Mutations in a nanobody designed against a DUF2004 domain-containing protein

The target is a DUF2004 domain-containing protein from Gammaproteobacteria.

Target sequence: MDLNKKEKALMAIKASSGTGIGECGVDLFIQHHLEELNDSDWVKAIGFKKPTNNQVLESLVFKSCWDEGLAYDFSLPHEITDYVVSVRFDESGGIEEISMEG

Starting nanobody, numbered sequentially along the chain: QVQLQESGGGLVQAGGSLRLSCAASGRTSSISAMAWFRQTPGKEREFVAAIGWGGDWTLYADSVKGRLTISRGNAKNTVSLQMNVLKPDDTAVYYCAAFVLLSASLYAYWGQGTQVTVSS

This is the structural model for those sequences.
């Protein structure tokens, strides 16, 4: 696992929020969970009832690295969901895709 | 294009503080995020901290959490890095970076760097 790739991936996820890239990635992830999780789920996951979009965005944590170090997955704390926001790198170290995965 | 100018580096005793500043110019409306990286001789650049251009989120390397704070500066199109409780290991050239997110690609523009030296 490359520590700079982990931070680069999370930075890219956060930067994509509010853009067209975020519609199929982090913004979709946030909206899905705001619709599906109840207050007690949110308190367990991040310590807030009815969190704001930004509170959810700031709560994302690293979950796993796979595909020989090219894919980095992030999600909510405390395993409250199986969905992730995934960042794929190409062989040159550029970001190829940011997506919500289930 | 985006141009970046760092300032505020220097020599400081361990336990001391410095405030770095970075001014962005050019096509600043295209910036998605600003960040600080640092580099010691013979090593790759290391991520330090990032902030969304709107100031709506931050990200810190674990090694600097609680000691370094990134924020939007008071001056137009600036970001600052407040560096507290400095350690000799924080000695490095600190680079400001601007990131532009286009079609899932994250493009970086870099400043020339400013030296921070922490003496024991």
């Amino acid at each position: 696992m490359d520590l700079n790739k982990k931070e680069k991936a999370l930075m890219a996820i956060k930067a994509s929020s509010g853009t067209g890239i975020g519609e199929c990635g982090v913004d979709l992830f946030i909206q899905h969970h705001l619709e599906e999780l109840n207050d007690s789920d949110w308190v367990k996951a991040i310590g807030f009832k009815k969190p704001t979009n930004n509170q959810v965005l700031e709560s994302l944590v690293f979950k796993s690295c796979w595909d020989e170090g090219l894919a980095y997955d992030f999600s909510l704390p405390h395993e409250i969901t199986d969905y992730v926001v995934s960042v794929r790198f190409d062989e040159s170290g550029g970001i190829e895709e940011i997506s919500m995965e289930g | 294009q985006v141009q970046l100018q760092e300032s505020g580096g220097g020599l400081v005793q361990a336990g001391g503080s410095l405030r770095l500043s970075c001014a962005a110019s050019g096509r600043t409306s295209s910036i998605s995020a600003m960040a600080w990286f640092r580099q010691t001789p013979g090593k790759e650049r290391e991520f330090v901290a990032a902030i969304g251009w709107g100031g709506d989120w931050t990200l810190y390397a674990d090694s600097v959490k609680g000691r370094l704070t990134i924020s939007r500066g008071n001056a137009k199109n600036t970001v600052s890095l407040q560096m507290n409780v400095l350690k000799p290991d924080d000695t490095a050239v600190y680079y400001c970076a601007a990131f532009v997110l286009l079609s899932a690609s994250l493009y970086a523009y870099w400043g020339q760097g400013t030296q921070v030296t922490v003496s024991s």

All structures and binding effects described here are computed, and confirming them would take experiments.

Trial 1. With L59T and L101K, the binder is predicted to bind far more weakly than its parent, the starting design. In the parent, CDR2 residue L59 rests on target E7, L10 and M11, and CDR3 residue L101 on target A15, S16 and I21. The variant has no reliable pose. Shortening one leucine and charging the other probably costs nonpolar contact, although the two effects cannot be separated.

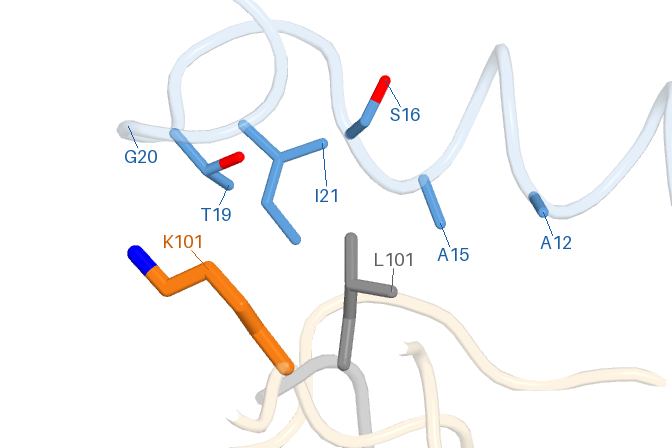
Binder mutation L101K beside target A15, S16 and I21, with the old side chain in gray, the new one in orange and target residues in blue. Each close-up shows one of several predicted models, with close polar atoms joined by dashes; the text counts only contacts that most of the models share.

Trial 2. S105V, in CDR3, is expected to weaken binding greatly. The serine only grazes target I95, yet with valine the complex cannot be modelled with confidence. So slight a contact does not explain the loss, though the missing hydroxyl may matter.

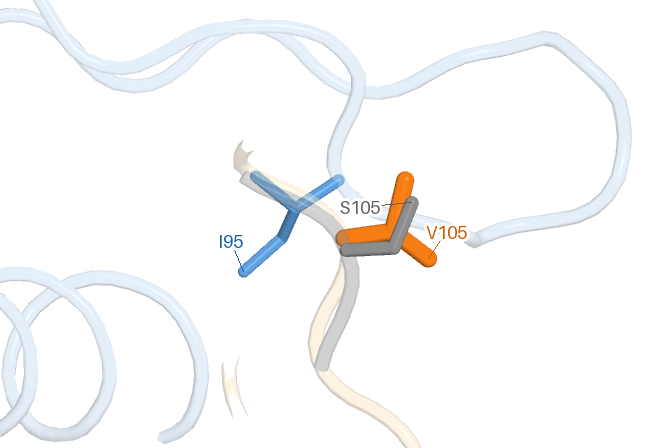
Binder mutation S105V beside target I95.

Trial 3. L59K and L101N together may make the binder much less potent than the parent, according to the prediction. No dependable pose emerges. Binder position 59 puts a charge where leucine covered target L10 and M11, while position 101 offers a short amide to target A15 and I21. Either could be responsible.

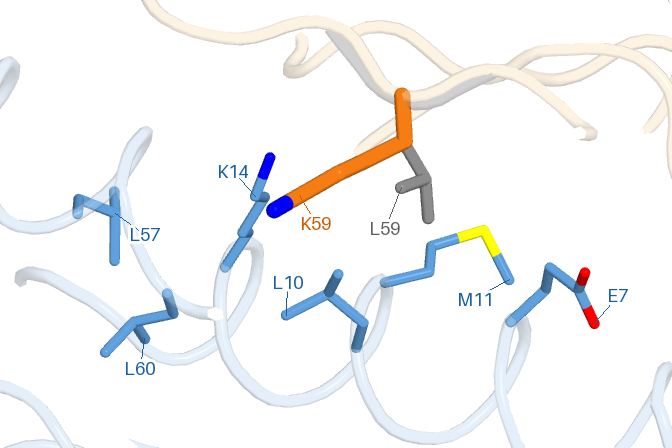
Binder mutation L59K near target E7, L10 and M11, with the variant laid onto the parent's pose.

Trial 4. For W57R with A104R, predicted binding drops sharply. CDR2 residue W57 lies against target M11, K14 and A15 and hydrogen-bonds to the K14 backbone, whereas CDR3 residue A104 merely brushes target I21 and I95 to E97. The variant's placement is uncertain. Arginine may be a poor substitute for the broad indole ring, particularly beside a lysine, and may also crowd position 104.

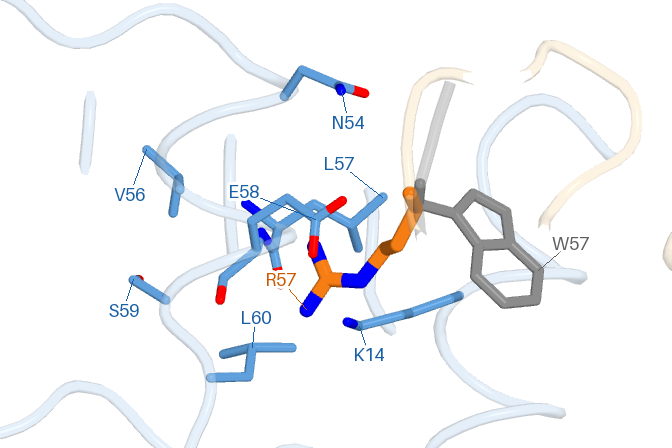
Binder mutation W57R near target K14, N54 and E58, with the variant overlaid on the parent's pose.

Trial 5. The computed effect of W57E on binding is steeply downward. Glutamate might in principle pair with target K14, but no convincing pose is found. This single mutation suggests that the tryptophan's cover over target M11, K14 and A15, together with its hydrogen bond, is worth more than a complementary charge.

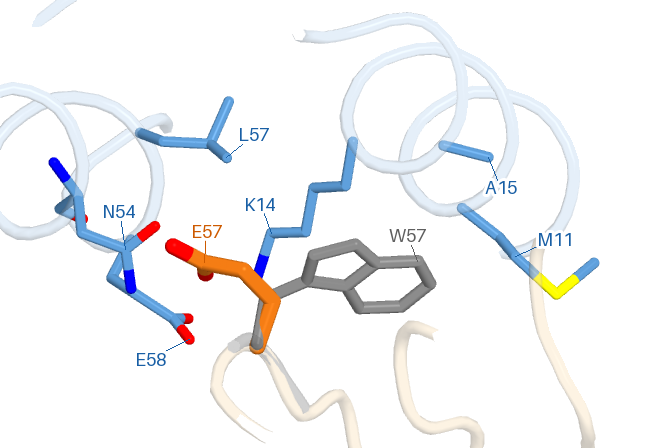
Binder mutation W57E near target M11, K14 and A15, with the variant superposed on the parent's pose.

Trial 6. The variant carrying L102Y and S105W, both in CDR3, seems in the model to bind less strongly than the parent. Binder L102 skims target I21, and the tyrosine makes no lasting contact. W105 reaches further than serine, settling against target D90, G94 and I95. That added surface does not make the pair an improvement.

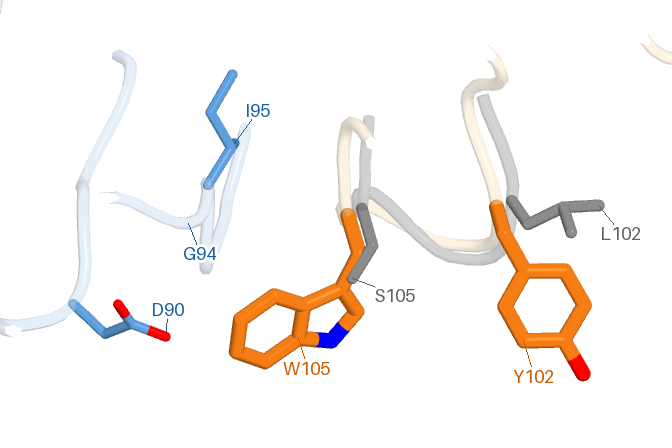
Binder mutations S105W and L102Y, shown with target D90, G94 and I95.

Trial 7. With L106R, the binder is predicted to bind much more weakly than the parent. This CDR3 leucine sits against target A12 and I95, between a helix and a loop, and the arginine variant has no trustworthy pose. A long, charged side chain is probably hard to accommodate on this nonpolar patch.

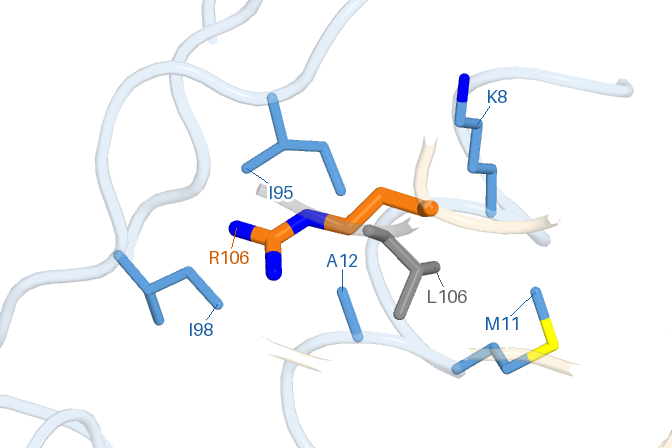
Binder mutation L106R near target M11, A12 and I95, with the variant laid onto the parent's pose.

Trial 8. V100I and S103D, both in CDR3, are expected to improve binding. Binder position 100 has no persistent target contact before or after, and position 103 stays at the fringe of target I21. The contacts do not account for the gain, which might arise from the shape of the loop. Both mutations pass into the new parent.

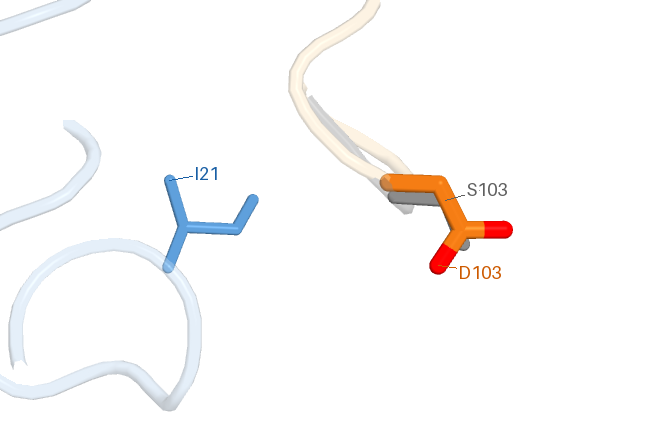
Binder mutation S103D beside target I21.

Trial 9. S32L, in CDR1, may lower the binder's predicted potency relative to the parent. Serine lightly touches target A15, whereas leucine leans on target T19. Binder L106 gains contact with target A12, but binder L101 loses target A15 and S16. The larger side chain perhaps unsettles CDR3 at the end of the helix.

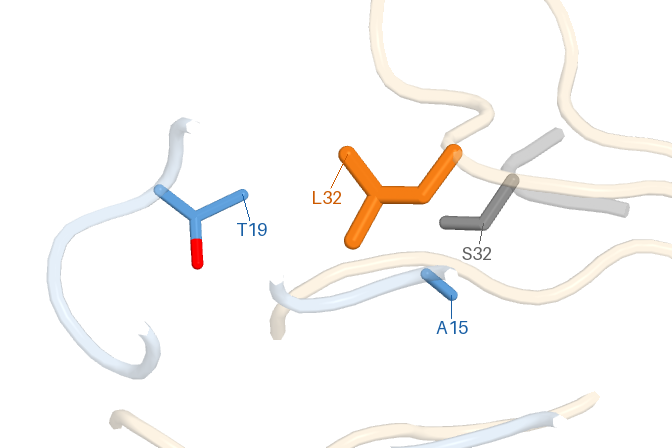
Binder mutation S32L beside target A15 and T19.

Trial 10. For L101F with A104D, computed binding goes down. The phenylalanine keeps the leucine's contacts with target A15, S16 and I21 and adds A12 and I98. D104 presses on target I21, and binder L106 picks up target A12. The contacts look richer, but the aspartate lies near target E96 and E97, and repulsion or burial of its charge could offset them. Neither mutation can be blamed individually.

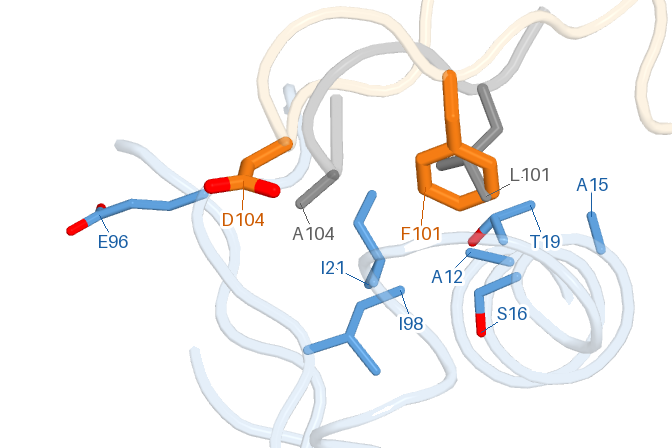
Binder mutations L101F and A104D among target A12, A15, S16, I21, E96 and I98.

Trial 11. L101Q moves predicted binding upward. Glutamine preserves the packing on target A15, S16 and I21 and adds hydrogen bonds to the backbone of A12 and S16. It appears long enough to fill the leucine's place while its amide reaches the main chain. Elsewhere, binder W57 gains a hydrogen bond to the target K14 backbone, and binder A104 and S105 close onto target I98 and I95, respectively. This variant becomes the parent.

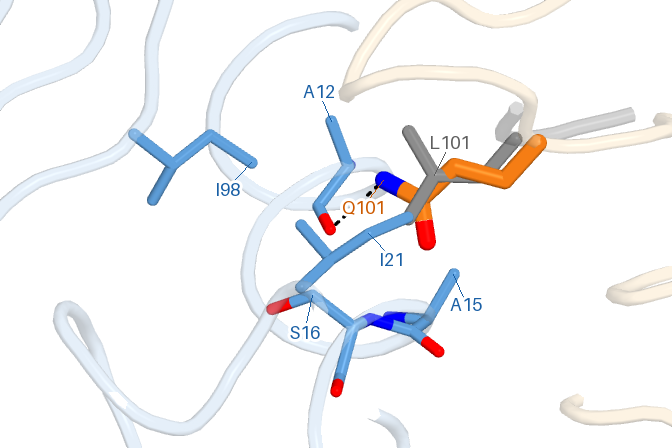
Binder mutation L101Q beside target A12, A15, S16, I21 and I98.

Trial 12. Combining S32N with the reversion Q101L appears, in the prediction, to give weaker binding than the parent. Binder N32 only skims target A15 and T19. L101 retains target S16 and I21 but gives up A15 and both hydrogen bonds. Binder A104 and S105 lose their packing, and L106 shifts from target M11 to I95. Given the preceding trial, the loss of glutamine is the likelier cause.

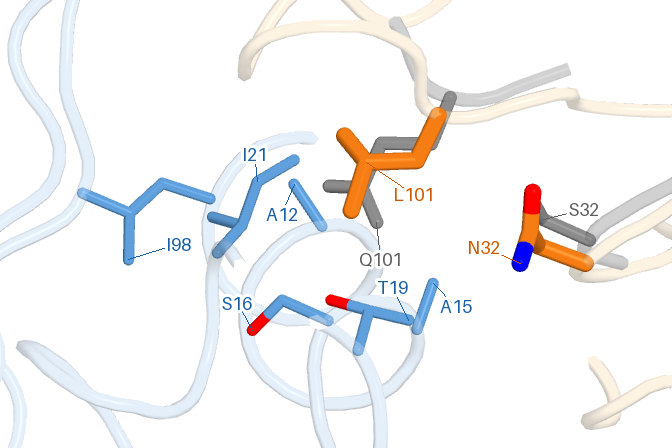
Binder mutations Q101L and S32N, shown with target A12, A15, S16, T19 and I21.

Trial 13. With D56Q and S105T, the binder is predicted to bind more strongly than the parent. CDR2 position 56 bonds to target N54 through its own backbone with either side chain, although the mutation removes a negative charge near target E58. T105 keeps the serine's hydrogen bond to the target I95 backbone and packs against G94 instead of I95, while binder A104 gains contact with I95. Either mutation may contribute, and both are carried forward.

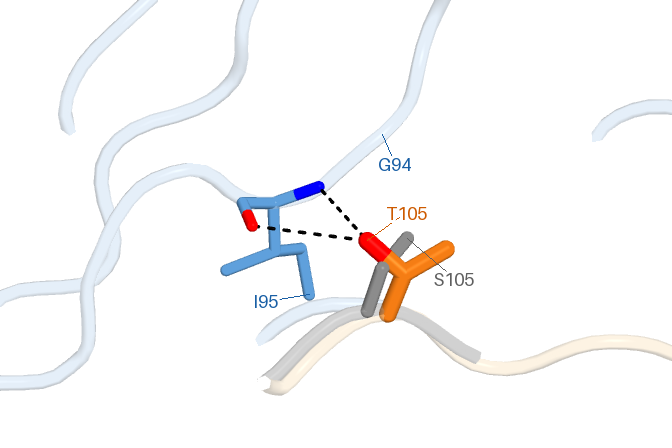
Binder mutation S105T beside target G94 and I95.

Trial 14. T105F is expected to weaken binding severely. Phenylalanine loses the packing on target G94 and the hydrogen bond to I95, and only brushes target I21 and I95. The binder shifts, and its Q101 loses both hydrogen bonds and its contact with target A15. Taken with the valine and tryptophan variants, this suggests that position 105 suits a small side chain with a hydroxyl.

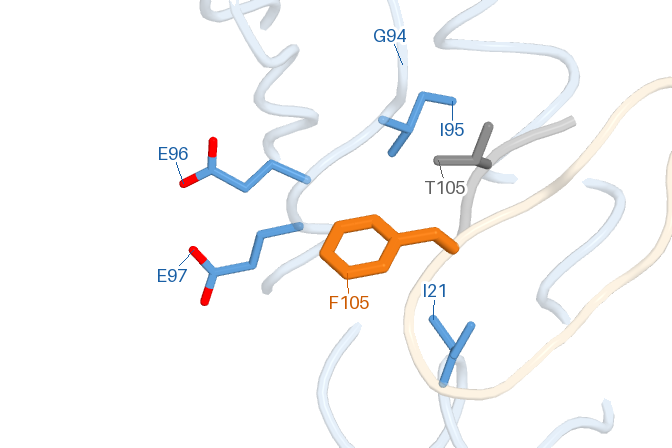
Binder mutation T105F near target I21, G94 and I95.

Trial 15. A104I may leave the binder far less potent than the parent, by the computed estimate. Alanine fits against target I95 and I98, and isoleucine extends this to I21, E96 and E97. However, binder Q101 again loses target A15 and its hydrogen bonds to A12 and S16. The extra bulk probably props CDR3 away from the helix, trading well-placed polar bonds for more surface.

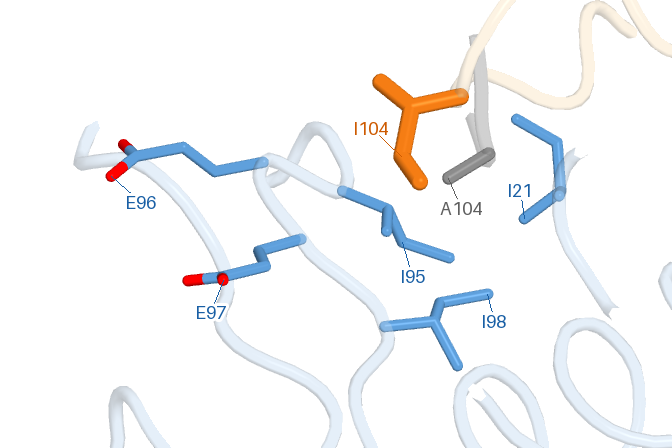
Binder mutation A104I among target I21, I95, E96, E97 and I98.

Trial 16. For L59I, predicted binding goes up. Isoleucine keeps the leucine's contacts with target L10 and M11 and adds K14. Binder A33 now meets target M11, and framework residue F47 meets target N4. Moving the branch nearer the backbone seems to seat the binder more closely on the helix without sacrificing nonpolar character. The mutation is kept in the parent.

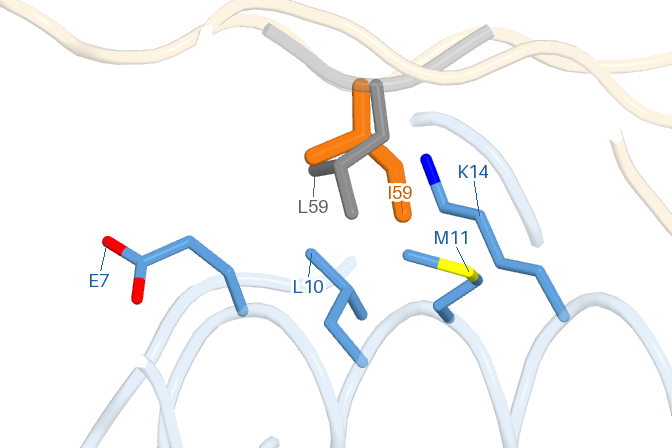
Binder mutation L59I beside target E7, L10, M11 and K14.

Trial 17. The predicted effect of I59N with F99Y is a large fall in binding. N59 still touches target L10 and K14 but releases M11, while CDR3 residue Y99 contacts M11 as phenylalanine did. The pose moves: binder A33 slides from target M11 to A15, Q101 reaches target T19, W57 loses target M11 and F47 loses its packing on target N4. Added polarity around the methionine plausibly loosens the fit, though either mutation could be the source.

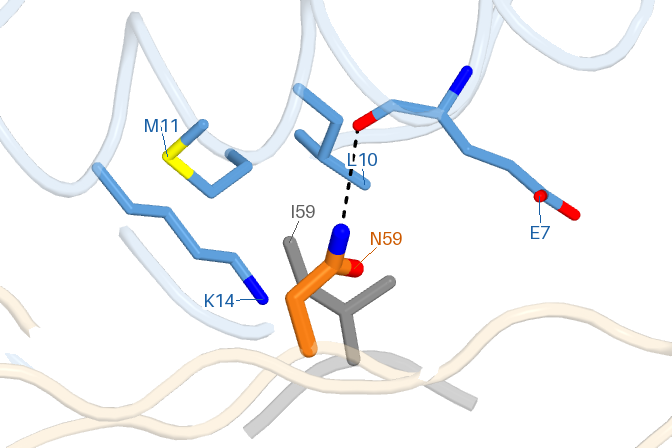
Binder mutation I59N beside target E7, L10, M11 and K14.

The best design overall is that of trial 16, which carries D56Q, L59I, V100I, L101Q, S103D and S105T. Its interface is modelled with confidence, and it is predicted to bind far better than the starting nanobody.

Final sequence: QVQLQESGGGLVQAGGSLRLSCAASGRTSSISAMAWFRQTPGKEREFVAAIGWGGQWTIYADSVKGRLTISRGNAKNTVSLQMNVLKPDDTAVYYCAAFIQLDATLYAYWGQGTQVTVSS

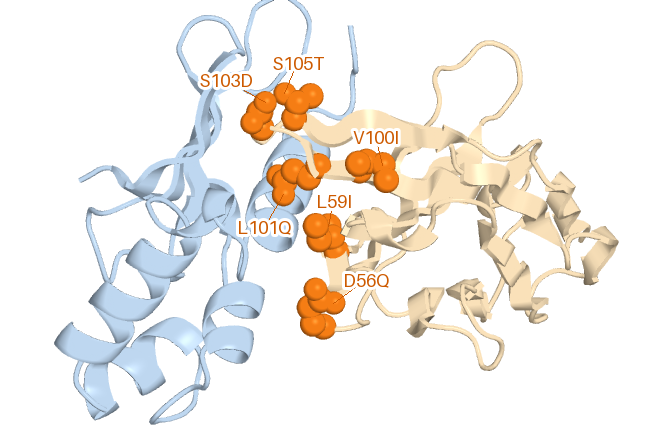
The whole final complex, with the target in pale blue, the binder in pale orange and side chains that differ from the start as orange spheres.

Against this target, the predictions favor a nonpolar enclosure for M11, formed by binder A33, F47, A50, W57, I59, F99 and L106. Among the residues tried, tryptophan is preferred at 57, isoleucine at 59 and leucine at 106. Backbone hydrogen bonds flank this core, from binder R45 and F47 to target N4, from Q56 to target N54, and from T58 to target K14 and E58.

In CDR3, the predictions favor glutamine at 101, which both packs and bonds to the target backbone at A12 and S16. They also favor alanine at 104, against target I95 and I98, and serine or threonine at 105 to bond with the I95 backbone. They disfavor charge at binder positions 57 and 106, bulk at 32, 104 and 105, and, on the evidence of paired mutations only, polar residues at 59. Above all, additional contact is not expected to help when it pulls binder position 101 away from the target helix.